# Helical minibinder substitutions against a Roadblock/LAMTOR2 domain-containing protein

The target is a Roadblock/LAMTOR2 domain-containing protein from Natrialbaceae, and the binder is a 77-residue minibinder.

Target sequence: MTDPDSTYGEVVAYARDDLGDDLRAVDYFDSTEYASLYIRDDVAGLYTESEFERMSVERMSNLLNVSFFEGIYDVGDFQYSVRRFDEALLIFIPVSDSSGLVISTEVDLSTSIVRFAEECFDLAQAATE

Starting binder sequence: SMEKEEIKKEIKFLKKLEAELLEIVAKIHEKYFDMALEAKSFKDAWEILEKGAKIKVKLGGEIREARDRYRKLEKEL

The two are predicted to dock like this:
Amino acid sequence: MTDPDSTYGEVVAYARDDLGDDLRAVDYFDSTEYASLYIRDDVAGLYTESEFERMSVERMSNLLNVSFFEGIYDVGDFQYSVRRFDEALLIFIPVSDSSGLVISTEVDLSTSIVRFAEECFDLAQAATE
Amino acid sequence: SMEKEEIKKEIKFLKKLEAELLEIVAKIHEKYFDMALEAKSFKDAWEILEKGAKIKVKLGGEIREARDRYRKLEKEL
């Protein structure tokens, strides 16, 4: 019953402290809703309703595909993924079978994206026990 | 030898089966993703994608079984 702003507050705080203006957004989703935990002002207006709907379906699909890929590769539990585009990095972190976090950043970071993603993963795991 | 040739034929069959199953997984993924894009609510999209995911997980088990089988047979050559 805990709301995602409270549950993942430490993830957001870390991401904002570590990346500053390079952090674009931190989003939560589950089987019923999508919630913005942080969004940089210039990112807030970038997407149409249609683009948002497609993004939402893609994010649900990624979460629901985790079990398939775990079975195919048989190398343990999926933890996080990082996708790089020309204008953004997207980090996906499942936090339960039915919920996940998506963290969006600029591409030119002064810190390691892998180290950043691992710390976000560790904090997300600590938040859910 | 005759036994060795039979093993080679089985390996080829299992690799073909794996490839066909992977093709089916791709089609299932595409079908359910497209259906979810047309859903009228977040919950409906989720339920559609969940149905597709369950089918893919089952097919993934068959893919893994075929892969494990031919890898074992390859060690016998």

All structures and binding effects described here were computed from structural models; none was measured.

## 1. p.Phe33Leu + p.Trp46Phe

The starting design served as the first reference. Its Phe33, on binder helix 1, packed against target Val57, Glu58 and Ser61. Its Trp46, on binder helix 2, covered a wider patch: target Asp30, Ser31, Met60, Leu63, Leu64 and Ser98. This mutant shortened both side chains.

It seems that p.Phe33Leu + p.Trp46Phe, when placed in the reference, was unfavorable to binding, by prediction. Leu33 kept only Glu58, and Phe46 kept Ser31, Leu64 and Ser98. Binder Phe42, Ala45 and Glu50 each lost a contact as well. The smaller side chains probably left part of the nonpolar surface uncovered, but the pair does not show which substitution mattered more. The reference stayed as it was.

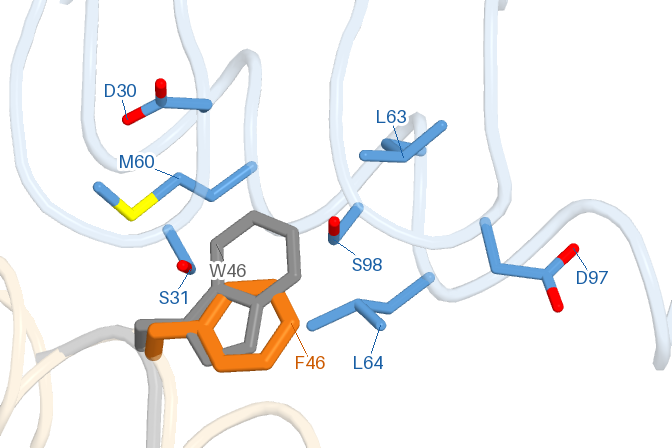
Close-up of p.Trp46Phe, with the old side chain in gray, the new one in orange and target residues including Ser31, Met60, Leu63 and Leu64 in blue. Only one of the repeated predictions is pictured each time, with dashes for its possible hydrogen bonds; the description keeps to bonds found in a majority of the models.

## 2. p.Trp46Tyr + p.Lys56His

Trp46 was again replaced, this time by a smaller aromatic residue with a hydroxyl group. Lys56, further along binder helix 2, hydrogen-bonded to target Asn65 and lay against target Phe68; it became histidine.

Carrying p.Trp46Tyr + p.Lys56His, the binder formed a predicted interaction with the target that was weaker than that of the reference. His56 kept both of the lysine's contacts, while Tyr46 lost Asp30 and Leu63. The reduced reach at position 46 is a plausible cause, though the histidine cannot be cleared. The reference was retained.

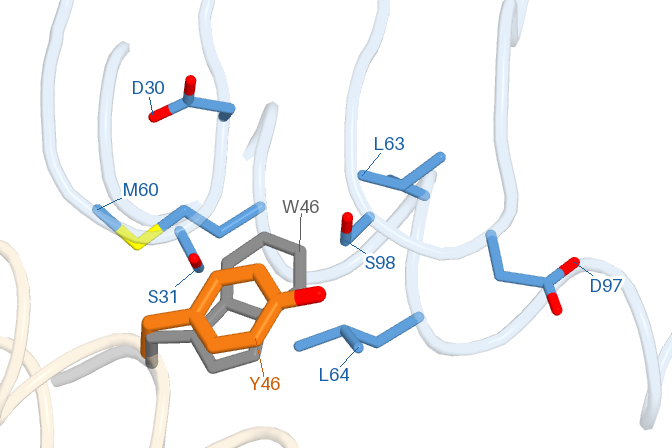
Close-up of p.Trp46Tyr beside target Ser31, Met60, Leu63, Leu64 and Ser98.

## 3. p.Arg64Lys

Arg64, on binder helix 2, formed a salt bridge with target Asp74. Lysine is also positively charged but has a different head group.

The substitution p.Arg64Lys rendered the binder neither more nor less potent at binding the target, according to the prediction. Lys64 re-formed the salt bridge with Asp74, so the preserved charge probably accounts for the result. The reference did not change.

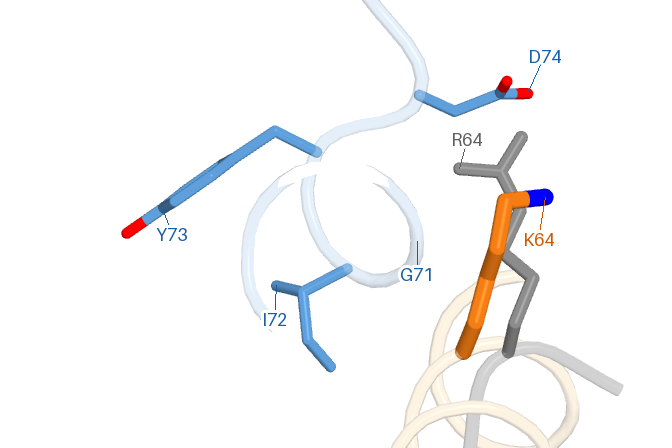
Close-up of p.Arg64Lys beside target Asp74, with Gly71, Ile72 and Tyr73 nearby.

## 4. p.Val25Ile + p.Trp46Tyr

Val25, on binder helix 1, rested against target Phe68, and isoleucine made it slightly larger. Trp46 still held its broad patch in the reference and was changed to tyrosine.

It seems that p.Val25Ile + p.Trp46Tyr, when placed in the reference, was strongly unfavorable to binding, by prediction. Ile25 kept its contact with Phe68, whereas Tyr46 again lost Asp30 and Leu63, and binder Lys56 moved away from Phe68. The smaller aromatic ring may have contributed, but these modest contact changes do not explain so large a loss. This mutant was not carried forward.

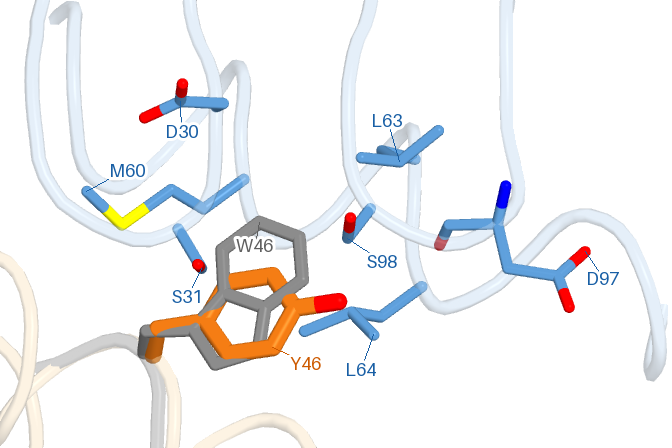
Close-up of p.Trp46Tyr, made together with p.Val25Ile, beside target Ser31, Met60, Leu63, Leu64 and Ser98.

## 5. p.Phe33Trp + p.Leu49Asn

Phe33 contacted target Val57, Glu58 and Ser61, and Leu49, on binder helix 2, contacted target Met60 and Ser61. This mutant enlarged the first side chain and made the second polar.

Carrying p.Phe33Trp + p.Leu49Asn, the binder formed a predicted interaction with the target that was far weaker than that of the reference. Trp33 lost Ser61, Asn49 lost Met60, and binder Glu50 lost Leu64. A polar asparagine is a poor match for nonpolar Met60, which may be part of the cause, but the larger Trp33 cannot be excluded. The reference stood.

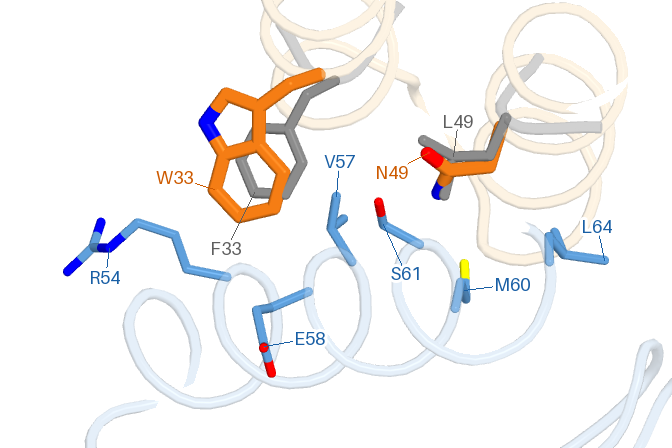
Close-up of p.Phe33Trp + p.Leu49Asn beside target Val57, Glu58, Met60 and Ser61.

## 6. p.Leu49Ile + p.Lys56Tyr

Leu49 touched target Met60 and Ser61, and Lys56 hydrogen-bonded to target Asn65 while lying against Phe68. Isoleucine kept position 49 nonpolar but changed its branching; tyrosine replaced a charged chain with an aromatic one.

The substitutions p.Leu49Ile + p.Lys56Tyr rendered the binder less potent at binding the target, according to the prediction. This happened although Ile49 added contacts with Val57 and Leu64, and Tyr56 kept the hydrogen bond to Asn65 and the contact with Phe68. Binder Ala36, Trp46 and Ile63 also gained neighbors, while Glu50 lost Leu64. The contacts do not explain the decline. The reference was kept.

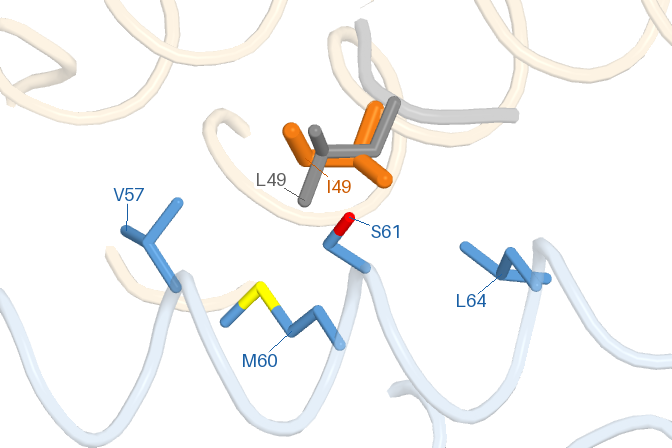
Close-up of p.Leu49Ile beside target Val57, Met60, Ser61 and Leu64.

## 7. p.Leu22Trp + p.Arg64Lys

Leu22, on binder helix 1, had no steady contact with the target. Arg64 formed the salt bridge with target Asp74. Tryptophan brought a large aromatic surface to position 22, and lysine kept the charge at position 64.

It seems that p.Leu22Trp + p.Arg64Lys, when placed in the reference, was favorable to binding, by prediction. Trp22 reached target Phe68 and Ile72, and Lys64 maintained the salt bridge. Since p.Arg64Lys alone had made no predicted difference in this same reference, the gain most likely came from the new nonpolar contacts of Trp22. This mutant became the new reference, so both substitutions were present in the trials that followed.

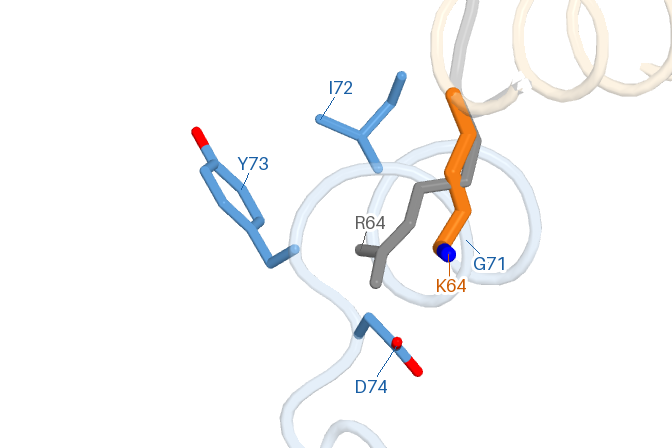
Close-up of p.Arg64Lys, made together with p.Leu22Trp, beside target Asp74, with Gly71, Ile72 and Tyr73 nearby.

## 8. p.Ala53Val

Ala53, on binder helix 2, made a small contact with target Leu64. Valine added nonpolar bulk there.

Carrying p.Ala53Val, the binder formed a predicted interaction with the target that matched that of the reference. Val53 kept Leu64 and added Asn65, while neighboring binder Val57 lost Ser67. The small gain and loss may have offset each other. The reference was unchanged.

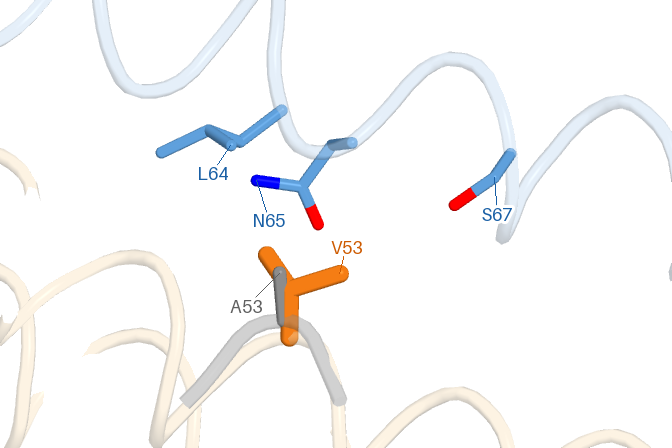
Close-up of p.Ala53Val beside target Leu64, Asn65 and Ser67.

## 9. p.Phe33Leu

Here the substitution at position 33 was made alone. Phe33 packed against target Val57, Glu58 and Ser61.

The substitution p.Phe33Leu rendered the binder neither more nor less potent at binding the target, according to the prediction. Leu33 made only light contact with the same three residues, while binder Phe42 gained target Glu53. Leucine's nonpolar character may suffice here. The result also casts more suspicion on p.Trp46Phe for the earlier paired loss, although the reference had since changed. The phenylalanine stayed.

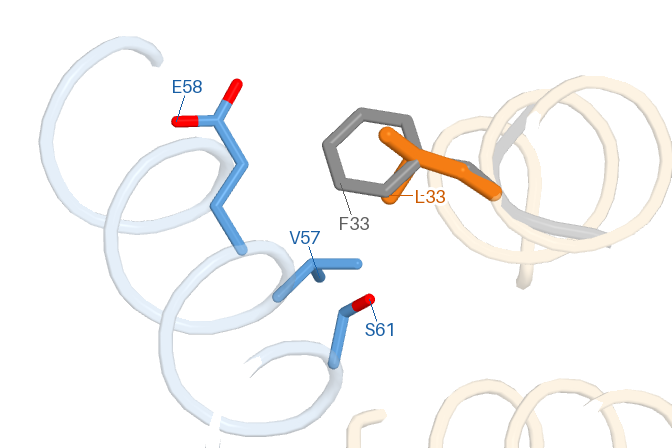
Close-up of p.Phe33Leu beside target Val57, Glu58 and Ser61.

## 10. p.Glu50Pro + p.Lys56Arg

Glu50, within binder helix 2, lay against target Leu64. Lys56 hydrogen-bonded to target Asn65 and touched Phe68. Proline changed the backbone chemistry at position 50, whereas arginine kept the positive charge at position 56.

It seems that p.Glu50Pro + p.Lys56Arg, when placed in the reference, was unfavorable to binding, by prediction. Pro50 still met Leu64, and Arg56 kept its hydrogen bond but lost Phe68. Binder Trp46 gained Phe29 and a side-chain hydrogen bond to the backbone of Asp30; Leu49 exchanged Ser61 for Leu64, and Ala53 lost Leu64. Proline is generally ill suited to the interior of a helix, which makes it the likelier culprit, though the pair leaves this unproven. The reference remained in place.

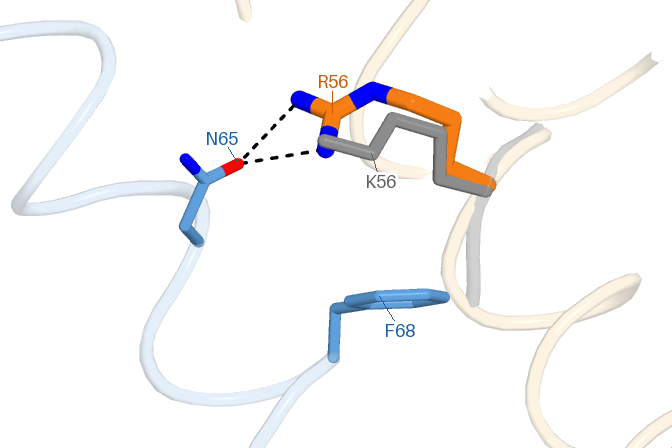
Close-up of p.Lys56Arg beside target Asn65 and Phe68.

## 11. p.Ala45Arg + p.Glu50Met

Ala45, on binder helix 2, touched target Met60, and Glu50 touched target Leu64. This mutant placed a long, charged side chain at the first position and a nonpolar one at the second.

Carrying p.Ala45Arg + p.Glu50Met, the binder formed a predicted interaction with the target that matched that of the reference. Arg45 kept Met60 and added Val57, Met50 kept Leu64, and binder Phe33 lost Ser61. The largely preserved contacts fit the unchanged prediction, but opposing effects could be hidden in the pair. The reference was retained.

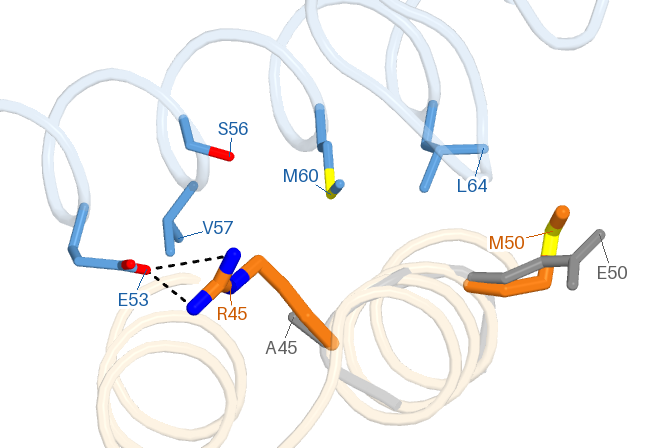
Close-up of p.Ala45Arg + p.Glu50Met beside target Val57, Met60 and Leu64.

## 12. p.Lys56Tyr

This mutant tested tyrosine at position 56 alone. Lys56 hydrogen-bonded to target Asn65 and lay against Phe68.

The substitution p.Lys56Tyr rendered the binder neither more nor less potent at binding the target, according to the prediction. Tyr56 kept the hydrogen bond and the Phe68 contact, and also packed against Asn65. Binder His29 gained a hydrogen bond to Ser61, while Ala53 and Val57 each lost a contact. Tyrosine, both polar and aromatic, can plausibly stand in for lysine here. The lysine stayed in the reference.

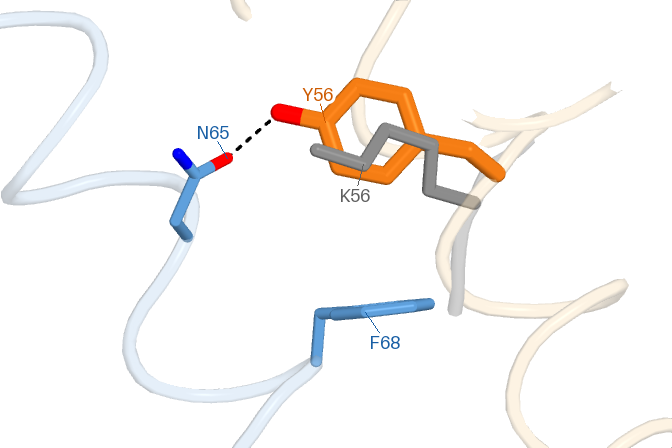
Close-up of p.Lys56Tyr beside target Asn65 and Phe68.

## 13. p.Glu50Tyr

Glu50 contacted target Leu64. Tyrosine removed the negative charge and introduced an aromatic ring.

It seems that p.Glu50Tyr, when placed in the reference, was inconsequential for binding, by prediction. Tyr50 met the same leucine and nothing more, so the glutamate's charge probably contributed little. The reference did not change.

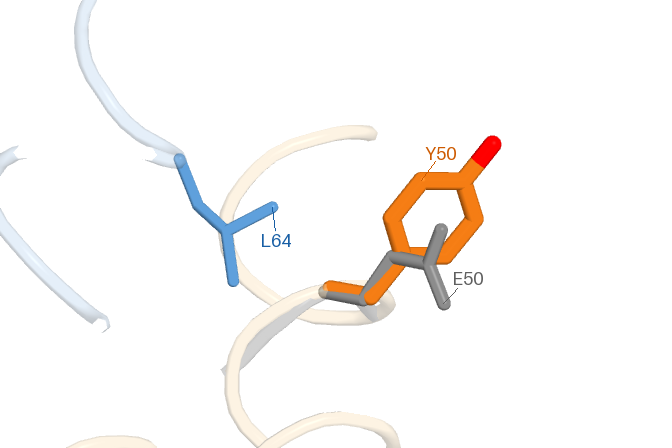
Close-up of p.Glu50Tyr beside target Leu64.

## 14. p.Val57Tyr

Val57, on binder helix 2, packed against target Ser67 and Phe68. Tyrosine was a much larger replacement.

Carrying p.Val57Tyr, the binder formed a predicted interaction with the target that matched that of the reference. Tyr57 kept Ser67 but lost Phe68, and binder Lys56 lost Phe68 too. Other binder residues still covered that phenylalanine, which may explain the tolerance. The valine was kept.

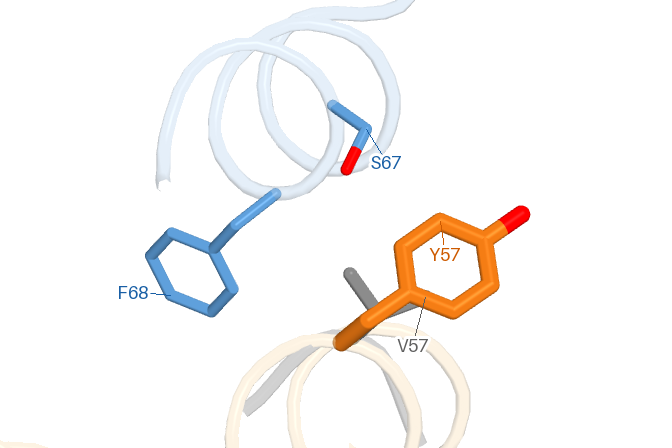
Close-up of p.Val57Tyr beside target Ser67 and Phe68.

## 15. p.Val57Met

The same valine, touching target Ser67 and Phe68, was replaced by methionine, which is longer but still nonpolar.

The substitution p.Val57Met rendered the binder neither more nor less potent at binding the target, according to the prediction. Met57 preserved both contacts, and only binder Lys56 moved away from Phe68. Similar nonpolar character probably made the exchange neutral. The reference stood.

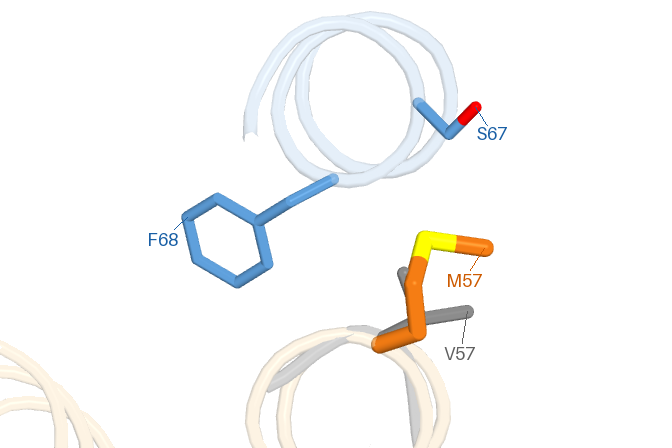
Close-up of p.Val57Met beside target Ser67 and Phe68.

## 16. p.Phe42Leu

Phe42, on binder helix 2, contacted target Ser31, Thr32, Glu33, Tyr34 and Met60. Leucine was smaller and lacked the aromatic ring.

It seems that p.Phe42Leu, when placed in the reference, was favorable to binding, by prediction. Leu42 kept Thr32, Glu33 and Met60, gave up Ser31 and Tyr34, and gained Ser56. Binder Lys43 gained Thr32, while Lys56 lost Phe68. The smaller side chain may fit this site better, but the contacts alone do not establish why. This mutant became the reference.

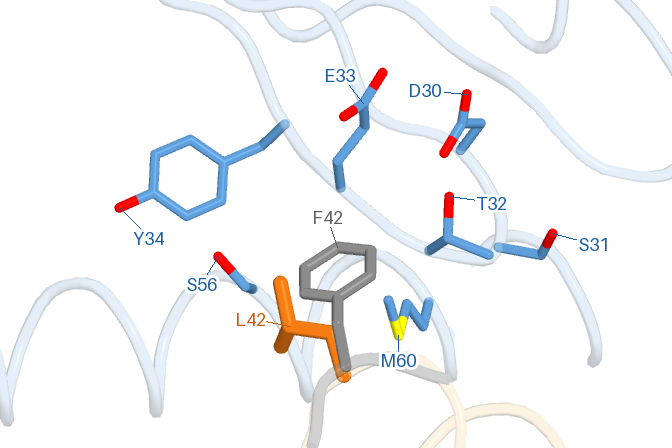
Close-up of p.Phe42Leu beside target Ser31, Thr32, Glu33, Tyr34, Ser56 and Met60.

## The final design

The overall best design carried p.Leu22Trp + p.Phe42Leu + p.Arg64Lys. Its predicted binding was far stronger than that of the starting design, and its modelled interface was confident.

Final binder sequence: SMEKEEIKKEIKFLKKLEAELWEIVAKIHEKYFDMALEAKSLKDAWEILEKGAKIKVKLGGEIKEARDRYRKLEKEL

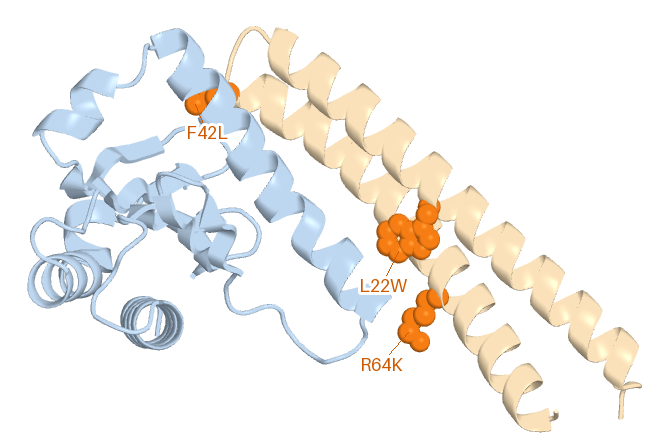
The whole final complex, with the target in pale blue, the binder in pale orange, and the side chains at positions 22, 42 and 64 that differ from the start shown as orange spheres.

## What this target wants from a binder

The predictions favored two binder helices laying nonpolar side chains along the target's helical surface, with a positive charge near Asp74. At position 22, they favored a large aromatic: tryptophan reached Phe68 and Ile72 where leucine had reached nothing. At position 42, leucine was preferred to phenylalanine, so greater size was not always better.

Position 46 favored tryptophan, which spans Met60, Leu63 and Leu64. Phenylalanine and tyrosine appeared only in losing pairs, so the case is strong but not isolated. Leucine was the safest choice at position 49; asparagine and isoleucine also fell only in pairs. Position 33 called for a nonpolar side chain, with phenylalanine and leucine predicted to be equivalent, while tryptophan remains unresolved. Valine is the prudent choice at position 25, since isoleucine was tried only in a pair that did far worse.

Position 64 needed a positive charge for Asp74, and arginine or lysine served. Position 56 accepted lysine or tyrosine, both able to hydrogen-bond to Asn65; histidine and arginine were never tested alone. Positions 50, 53 and 57 were forgiving, except that proline at position 50 is best avoided, given its paired loss and its poor fit within helices.

Contact gains alone were an unreliable guide: some mutants gained neighbors yet were predicted to bind less well.